Antibody side chains at the surface of a bacterial thioredoxin

The surface that this antibody Fv covers on bacterial thioredoxin centres on a loop bearing a proline and an exposed tryptophan. A helix with lysine and methionine side chains lies to one side, and loops with acidic and aliphatic residues lie to the other.

The target sequence is: MKEISDNTFNKEITENNVPVVVDFWAPWCGPCKMITPVMEELDKQYSGKAKFVKVNVDENPTTSQQFRISSIPTIMVFKDGKPVENMVGFRPKSDIEQILNRHI

The starting Fv is: VH: QVQLVQSGAEVKKPGSSVKVSCKASGYIRILKGIEWVRQAPGQGLEWMGIIAPSLGRTDYNQRFKGRVTITADESTSTAYMELSSLRSEDTAVYYCARYLKEHGRLLALWGQGTLVTVSS VL: DIVMTQTPLSLSVTPGQPASISCRSSQSFPPDIAALAIHWYLQKPGQSPQLLIYELSKRASGVPDRFSGSGSGTDFTLKISRVEAEDVGVYYCMQDLQRPFTFGQGTKLEIK

Predicted structure:
């Protein structure tokens, strides 16, 4: 799963034909670690249908502030460069799938 | 080149407070996810809490709830840990730590430690 | 709290010989979770702790390849393939999945 930054965020969100799923995380976040295997699995499962990327909030304060990320994990879905879903806190795989499938 | 430099040793009386500083200097000065860990004499490591300034959040080991306050001053690149209502069992070396990546590998930076002695 | 229990608490090793330190958690870690949340630290005499192994098996910056980590479930192991004099110190396992983050009680490694 690709890690993106403040400098590359807008490009990665806008230069895609498919929804972009963004995982906001930090190394000290235990629940973020619980989601990581789920997101890696979904990235493979939705290959060609959605793009999965992650943003380290400690290293990317501009992006974090832009989307007012105040709690992690936060998973956002972007479609056509605009946010369409905002999932705060740990979510099981099935919840993420159900929400993402609305936009495919 | 990146360093965490802590304030000097302190001797305190029971019931008082101590505030230990942790200044980031050198190549990278931005405070990111500063953790605090203590080590009583001859004992192991005990996690106290973390501050994540980018999120405006702190989180504490509940063992210390109500006695520990962790803050940061971004303008001086300094984090602080304050422990109140000191007891003799709070005698320990207090460390600050943060993580960074160097050539794709994780590196943990630890301060030199601050001895706090609580005695009457 | 997740309790991390190390064995042995003390270990004397002849230089050039292997060493193995075990860490047992009070909760099971699924393999994918253990690969993110289990870490090892070394505290050399008179020094601050240093990160040795992170995310179960990844060596921190500057750590020689004679150090390796492995495990799953509740059982995790740090191995040193050939102990050297510079390896003297106290080894701690640590978990950062669930707060509070917790360390093992430490394993002191000495040279015979």
């Amino acid at each position: 799963m690709k890690e993106i930054s403040d400098n590359t965020f807008n490009k990665e969100i806008t230069e895609n034909n498919v929804p972009v799923v963004v995982d906001f995380w930090a190394p000290w976040c235990g629940p973020c670690k619980m989601i990581t295997p789920v997101m890696e699995e979904l990235d493979k499962q939705y290959s060609g249908k959605a793009k999965f990327v992650k943003v380290n909030v400690d290293e990317n304060p501009t992006t974090s502030q832009q989307f007012r990320i105040s709690s992690i994990p936060t998973i956002m879905v972007f479609k056509d460069g605009k946010p369409v879903e905002n999932m705060v806190g740990f979510r099981p795989k099935s919840d993420i799938e159900q929400i993402l499938n609305r936009h495919i | 080149q990146v360093q965490l430099v802590q304030s000097g040793a302190e001797v305190k009386k029971p019931g008082s407070s101590v505030k230990v500083s942790c200044k980031a200097s050198g190549y990278i000065r931005i405070l990111k996810g500063i953790e605090w860990v203590r080590q009583a004499p001859g004992q192991g490591l005990e996690w106290m809490g973390i501050i994540a300034p980018s999120l405006g959040r702190t989180d504490y080991n509940q063992r210390f709830k109500g006695r520990v306050t962790i803050t940061a001053d971004e303008s001086t690149s300094t984090a602080y840990m304050e422990l109140s209502s000191l007891r003799s069992e709070d005698t320990a070396v207090y460390y600050c730590a943060r993580y960074l990546k160097e050539h794709g590998r994780l590196l943990a930076l630890w301060g030199q430690g601050t001895l706090v002695t609580v005695s009457s | 709290d997740i309790v991390m229990t190390q064995t042995p608490l003390s270990l004397s090793v002849t230089p050039g010989q292997p060493a193995s330190i075990s860490c047992r958690s009070s909760q099971s870690f699924p393999p994918d979770i253990a690969a993110l949340a289990i870490h090892w630290y070394l505290q050399k005499p008179g020094q601050s702790p240093q990160l040795l192994i992170y995310e179960l098996s990844k060596r921190a910056s500057g750590v020689p390849d004679r150090f390796s980590g492995s495990g799953s479930g509740t059982d995790f192991t740090l191995k040193i393939s050939r102990v050297e004099a510079e390896d003297v110190g106290v080894y701690y396992c640590m978990q950062d999945l669930q707060r509070p983050f917790t360390f093992g009680q430490g394993t002191k490694l000495e040279i015979k």

All structures here are computed predictions, and each outcome comes from assessing the modelled interface, with nothing measured. Antibody residues carry H: or L: for the heavy or light chain and are numbered sequentially along each chain, while target residues have no prefix. Each variant is made from, and compared with, the best design so far, called the reference.

The first replacement is L:Leu36Ile in CDR-L1. The starting design has no reliable placement on the target, so the leucine's partners cannot be assigned. The variant is a poorer predicted binder and is set aside. Isoleucine moves the side-chain branch nearer the backbone, but this model is also uncertain, and no contact explains the loss.

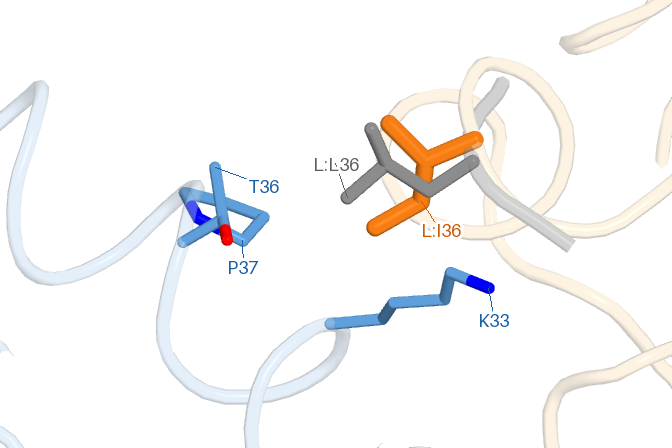
L:Leu36Ile is shown with Lys33, Thr36 and Pro37, with the old side chain gray, the new one orange and target residues blue. Throughout, dashed lines are the polar contacts of just the one model drawn; the text follows the consensus of the predictions, so the two can differ.

L:Asp96Asn and L:Arg99Lys come together in CDR-L3, again with no dependable contacts for the old residues. The pair is predicted to strengthen binding and becomes the reference. The Fv now has a defined placement, with L:Asn96 grazing Pro27, Gly30 and Lys33, and L:Lys99 making no consistent contact. A neutral amide may suit this spot better than a carboxylate, although neither replacement can be credited alone.

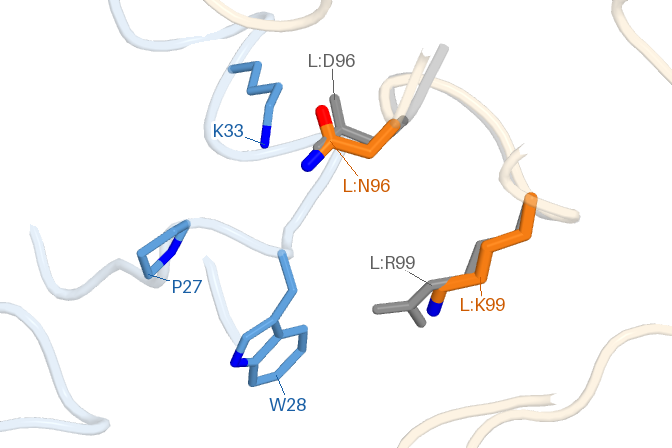
L:Asp96Asn and L:Arg99Lys are shown with target Pro27, Trp28 and Lys33.

The next variant combines L:Leu36Gln with L:Asn96His. In the reference, the leucine rests against Lys33 and Thr36 on the target helix, and the asparagine brushes Pro27, Gly30 and Lys33. Predicted binding weakens, so both are dropped. The placement becomes uncertain again, perhaps because glutamine makes a nonpolar contact polar, or because the histidine ring fits poorly.

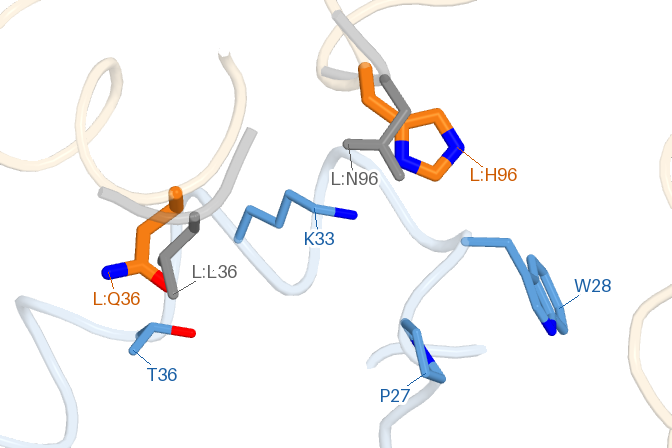
L:Asn96His and L:Leu36Gln appear with target Pro27, Trp28, Lys33 and Thr36.

H:Ala52Thr enlarges a CDR-H2 residue whose methyl group lies against Trp28. Predicted binding is about the same, and the reference keeps alanine. Threonine meets the same tryptophan, which suggests that its extra methyl and hydroxyl groups are accommodated without finding anything useful to do.

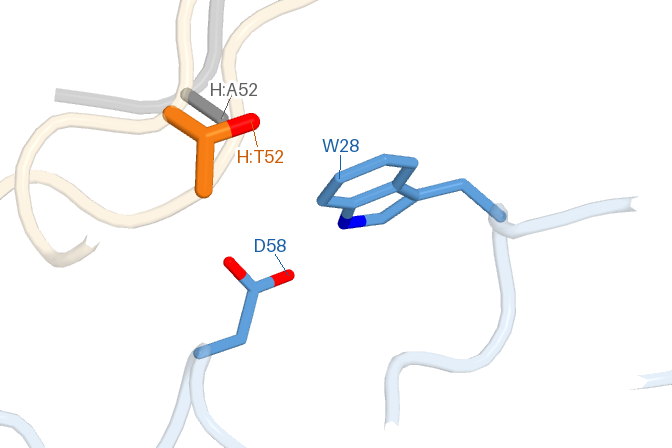
H:Ala52Thr is drawn with target Trp28 and Asp58.

L:Ala37Leu enlarges another alanine, this one in CDR-L1 and in contact with Lys33. The result is a much poorer predicted binder, and alanine stays. The model no longer settles on a binding position. A likely reason is that the loop lies too close to the target helix to admit a leucine.

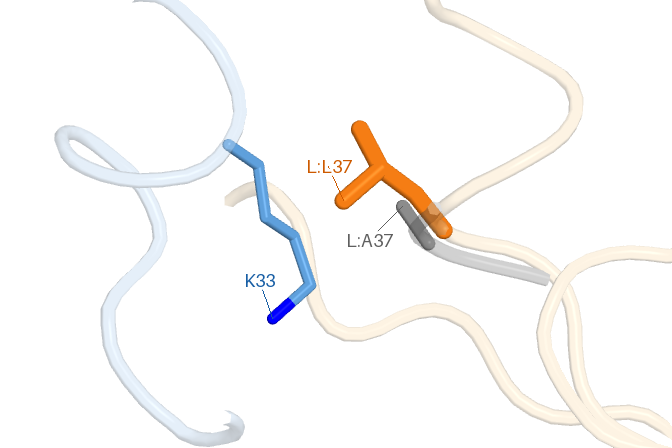
L:Ala37Leu is overlaid on the reference pose, with target Lys33.

Also in CDR-L1, L:Ile33Phe is paired with L:Leu36Gln. The isoleucine sits against Met34 and Pro37, and the leucine against Lys33 and Thr36. Together the replacements are predicted to weaken binding greatly, and neither is kept. No trustworthy placement remains. Both variants containing L:Gln36 lose ground, consistent with a need for nonpolar contact there, but it is never tested alone, and the rigid phenyl ring may also crowd the helix.

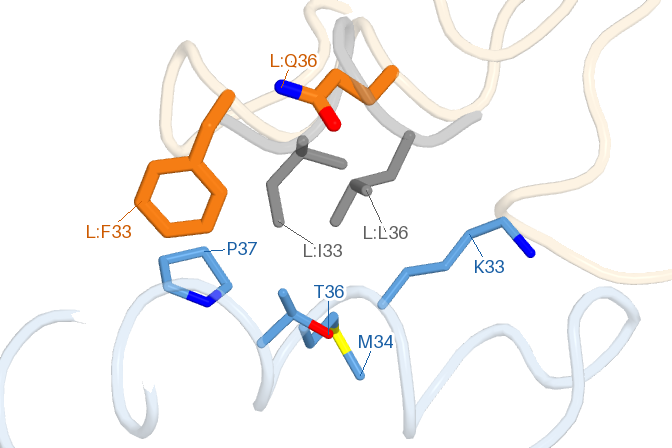
L:Ile33Phe and L:Leu36Gln are overlaid on the reference pose, with target Lys33, Met34, Thr36 and Pro37.

H:Leu55Lys changes a CDR-H2 side chain nestled among Trp28, Val57, Ile69, Ser70 and Ile72. Predicted binding is far weaker, so leucine remains. The variant cannot be positioned reliably. These neighbours form a mostly hydrophobic pocket, where a lysine would probably have to shed water with no opposite charge to compensate.

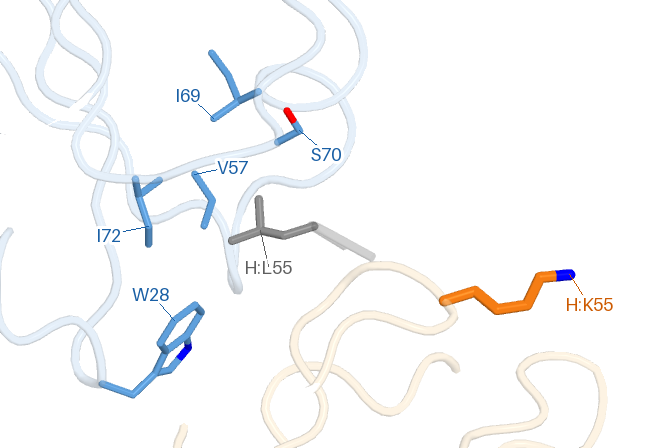
H:Leu55Lys is overlaid on the reference pose, with target Trp28, Val57, Ile69, Ser70 and Ile72.

H:Leu106Gly removes a CDR-H3 side chain that has no consistent contact with the target. This is predicted to strengthen binding greatly, and the variant becomes the reference. Glycine has no regular partner either, but the interface shifts elsewhere. The backbone of H:Gly33 gains a hydrogen bond to Asp58, as does H:Ser54, and H:Tyr99 comes against Pro27. Meanwhile H:Lys101 loses a salt bridge with Glu3, and L:Leu97 leaves Gly30. The effect appears indirect: less bulk or more backbone freedom may let the heavy chain seat differently.

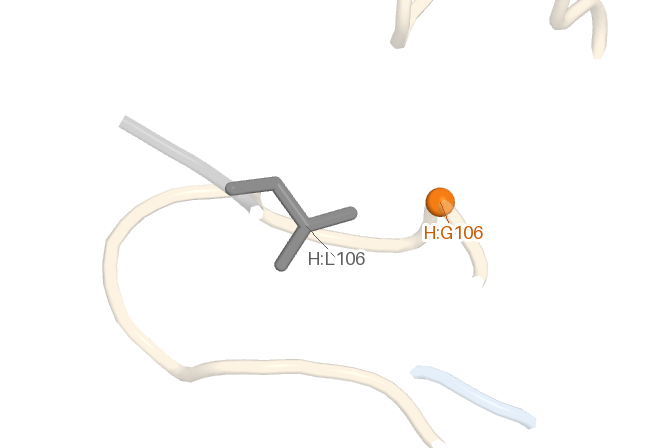
H:Leu106Gly is shown with the old binder laid onto the new pose and no target residue near enough to draw.

H:Leu55Thr places a small, uncharged residue where leucine meets Trp28, Val57, Ile69, Ser70 and Ile72. It gives a far poorer predicted binder and is discarded. Its contacts cannot be read with confidence. Threonine is shorter and more polar than leucine, so, taken with the lysine result, the pocket seems to need filling with nonpolar atoms.

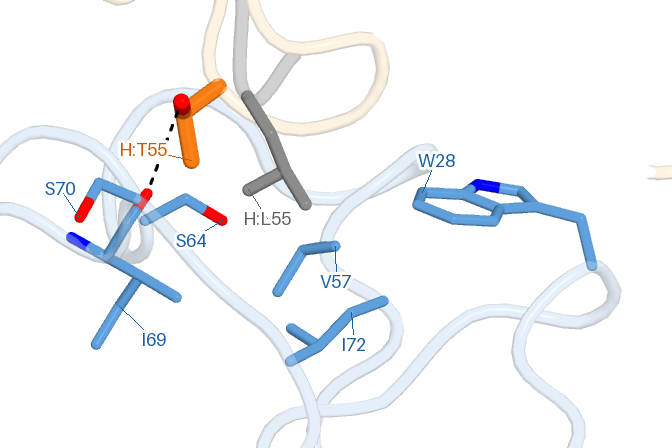
H:Leu55Thr appears with target Trp28, Val57, Ser64, Ile69, Ser70 and Ile72.

L:Lys99Gln takes the charge off a CDR-L3 residue with no regular target partner. The variant is a better predicted binder and takes over as the reference. Glutamine likewise makes no lasting contact, but H:Arg57 now lies against Trp28. A change in local charge or loop shape may be responsible, though the contacts do not show how.

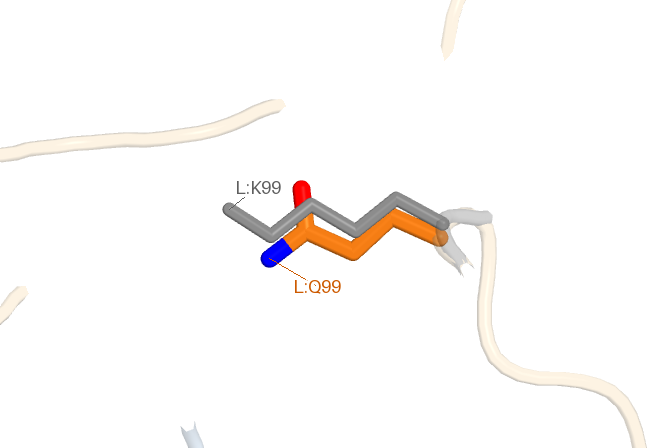
L:Lys99Gln is shown with no target residue close enough to include.

H:Tyr99Lys replaces a CDR-H3 tyrosine that presses against Pro27, Trp28 and Asp58 and hydrogen bonds to Asp58 and Glu59. The replacement is predicted to weaken binding sharply, and tyrosine is retained. The modelled complex loses its definition. Although lysine could complement the acidic residues, it probably cannot substitute for a flat ring that covers proline and tryptophan while holding a hydroxyl in place.

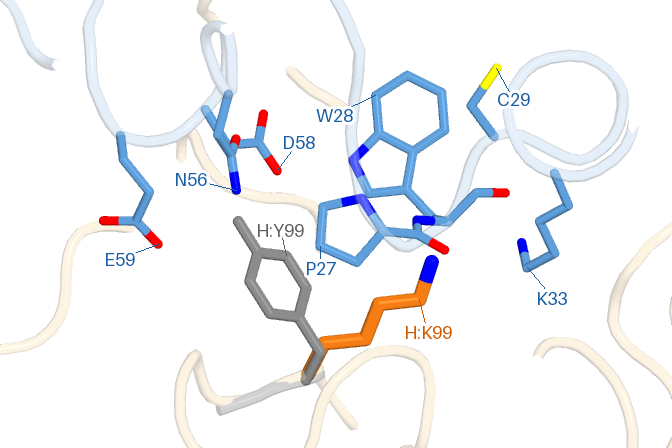
H:Tyr99Lys is overlaid on the reference pose, with target residues including Pro27, Trp28, Asp58 and Glu59.

In CDR-H2, H:Ser54Glu alters a serine that hydrogen bonds to Asp58. This variant is a poorer predicted binder, so serine stays. The glutamate bonds to Gln65 instead. Its carboxylate cannot donate a hydrogen bond as a hydroxyl does and is probably repelled by Asp58, a cost that the new partner apparently fails to repay.

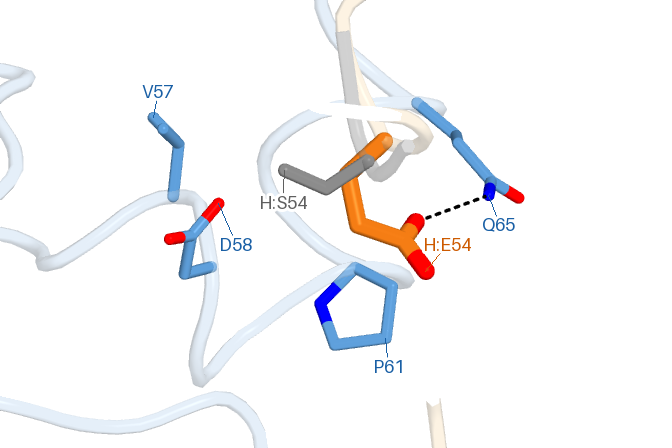
H:Ser54Glu is drawn with target Val57, Asp58, Pro61 and Gln65.

L:Ala37Glu and L:Asn96Asp put acidic side chains near Lys33, which the alanine now touches lightly and the asparagine engages through a backbone hydrogen bond. Predicted binding weakens greatly, and both are rejected. No dependable arrangement emerges to show a salt bridge. Glutamate may crowd position L:37, as leucine seems to, and aspartate restores the starting residue at L:96, but their effects cannot be separated.

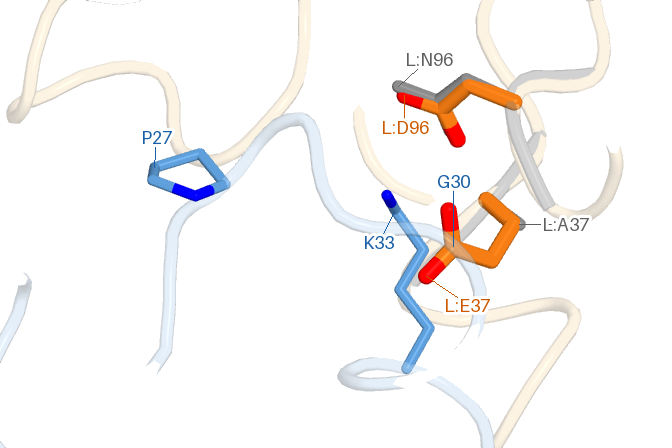
L:Asn96Asp and L:Ala37Glu are overlaid on the reference pose, with target Pro27, Gly30 and Lys33.

H:Arg105Gly removes a CDR-H3 side chain that lies along Pro27 and Lys33, close to the like charge of Lys54. Predicted binding is essentially unchanged, and arginine remains in the reference. Glycine only skims Pro27, L:Ala37 settles against Lys33, and H:Tyr99 loses its hydrogen bond to Glu59. Relief of charge repulsion may roughly balance the lost contacts.

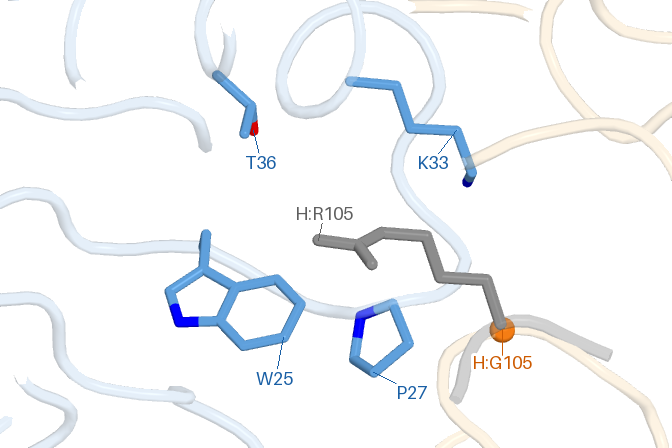
H:Arg105Gly appears with target Trp25, Pro27, Lys33 and Thr36.

H:Gly33Ala in CDR-H1 comes with L:Phe101His in CDR-L3. The glycine makes a backbone hydrogen bond to Asp58, and the phenylalanine just reaches Trp28. The combination is predicted to strengthen binding, and both are carried forward. Alanine lightly touches Trp28 and Asp58, histidine still only grazes Trp28, and L:Leu97 regains Gly30. However, H:Lys32 and H:Tyr99 no longer lie against Asp58, and the tyrosine loses its hydrogen bond there. These mixed changes neither explain the gain nor assign it to one replacement.

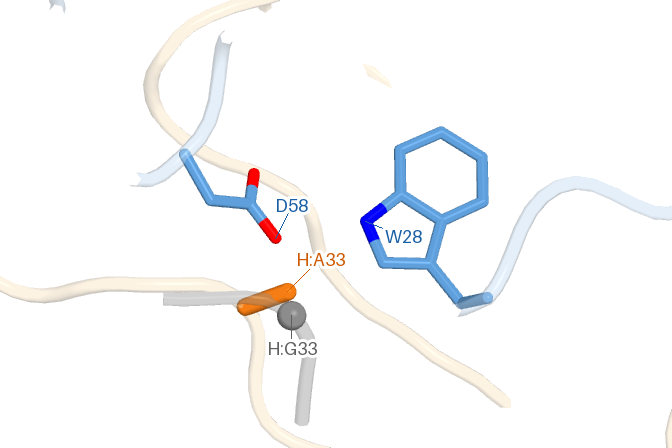
H:Gly33Ala is shown with target Trp28 and Asp58.

H:Ile30Leu exchanges isomers at a CDR-H1 position that leans on Pro61. The variant is a comparable predicted binder, and isoleucine is kept. Leucine reaches the same proline, so this contact seems indifferent to where the side chain branches.

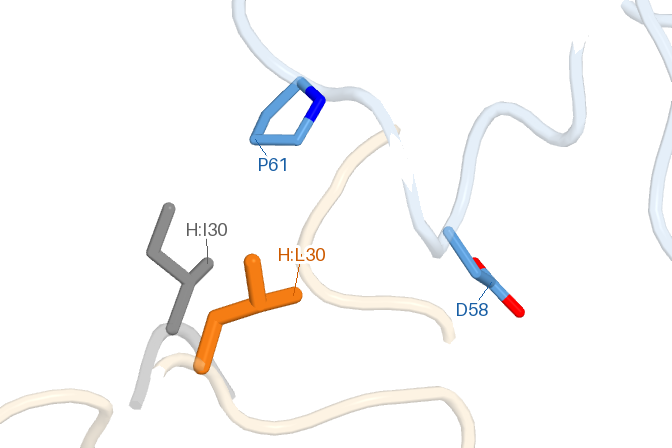
H:Ile30Leu is drawn with target Asp58 and Pro61.

H:Ala33Ser is combined with H:Leu55Met. The alanine has only marginal contact with Trp28 and Asp58, while the leucine occupies the pocket beside Trp28. Predicted binding stays about level, and the reference stands. Serine hydrogen bonds to Trp28 and Asp58, and methionine keeps the leucine's partners and adds Ser71, but H:Ser54 loses its bond to Asp58. Methionine plausibly supplies the nonpolar bulk that the pocket needs, while the hydrogen bonds gained and lost may offset each other.

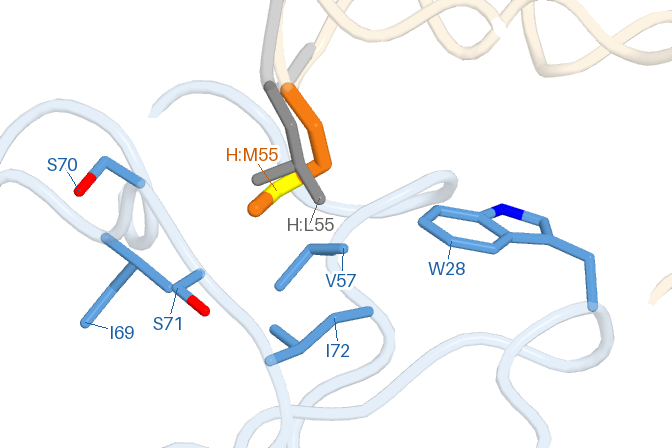
H:Leu55Met appears with target Trp28, Val57, Ile69, Ser70, Ser71 and Ile72.

L:Asn96Trp puts a large aromatic residue where asparagine has a backbone hydrogen bond with Lys33. It makes a much poorer predicted binder and is not adopted. Tryptophan keeps that bond and lies against Pro27 and Trp28. Elsewhere, H:Ala33 closes on Trp28, and H:Lys32 and H:Tyr99 recover contact with Asp58, while H:Arg105 loses Lys33. The contacts do not account for so large a loss, though the ring may strain the fit.

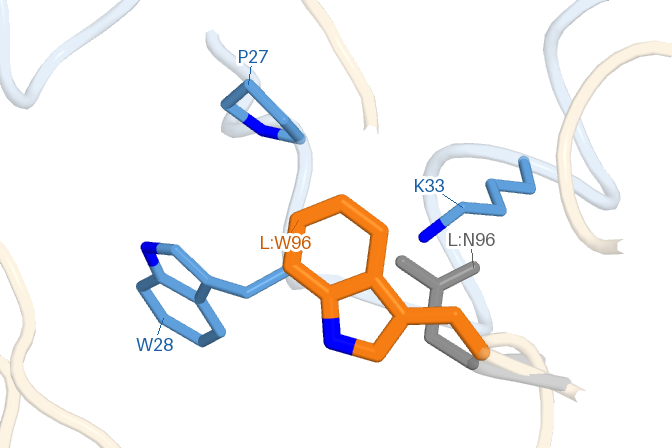
L:Asn96Trp is shown with target Pro27, Trp28 and Lys33.

The best design overall carries H:Gly33Ala, H:Leu106Gly, L:Asp96Asn, L:Arg99Gln (by way of lysine) and L:Phe101His. It is a far better predicted binder than the start, and its interface is modelled with confidence.

Its sequence is: VH: QVQLVQSGAEVKKPGSSVKVSCKASGYIRILKAIEWVRQAPGQGLEWMGIIAPSLGRTDYNQRFKGRVTITADESTSTAYMELSSLRSEDTAVYYCARYLKEHGRGLALWGQGTLVTVSS VL: DIVMTQTPLSLSVTPGQPASISCRSSQSFPPDIAALAIHWYLQKPGQSPQLLIYELSKRASGVPDRFSGSGSGTDFTLKISRVEAEDVGVYYCMQNLQQPHTFGQGTKLEIK

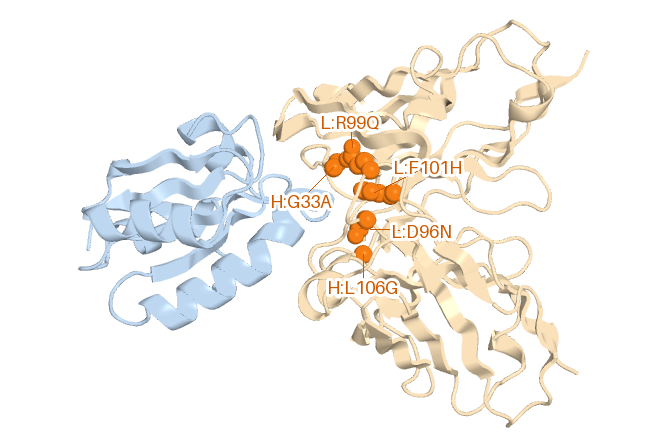
The whole final complex is shown with the target pale blue, the binder pale orange and side chains that differ from the start as orange spheres.

On this thioredoxin, the predictions favor a binder that surrounds Trp28, here with H:Ile50, H:Ala52, H:Leu55, H:Arg57 and H:Tyr99. Position H:55 calls for a sizeable hydrophobic side chain, with leucine preferred to lysine or threonine, and methionine tolerated alongside H:Ser33. At H:99, tyrosine covers Pro27 and Trp28 and is strongly favored over lysine. Along the acidic loop, a small hydroxyl at H:54 bonds to Asp58 and the backbone of Val57, H:Lys32 forms a salt bridge with Glu59, and either isoleucine or leucine at H:30 covers Pro61.

Against the target helix, the favored design presents aliphatic side chains at L:33, L:36 and L:97, a small residue at L:37 and a compact, neutral asparagine at L:96, although much of this evidence comes from paired replacements and L:97 is never varied. Away from direct contact, glycine is favored at H:106 and glutamine at L:99. The predictions argue against charged or short polar residues in the hydrophobic pocket, an acid facing Asp58, and added bulk at L:37 or L:96, even where that bulk makes more contact.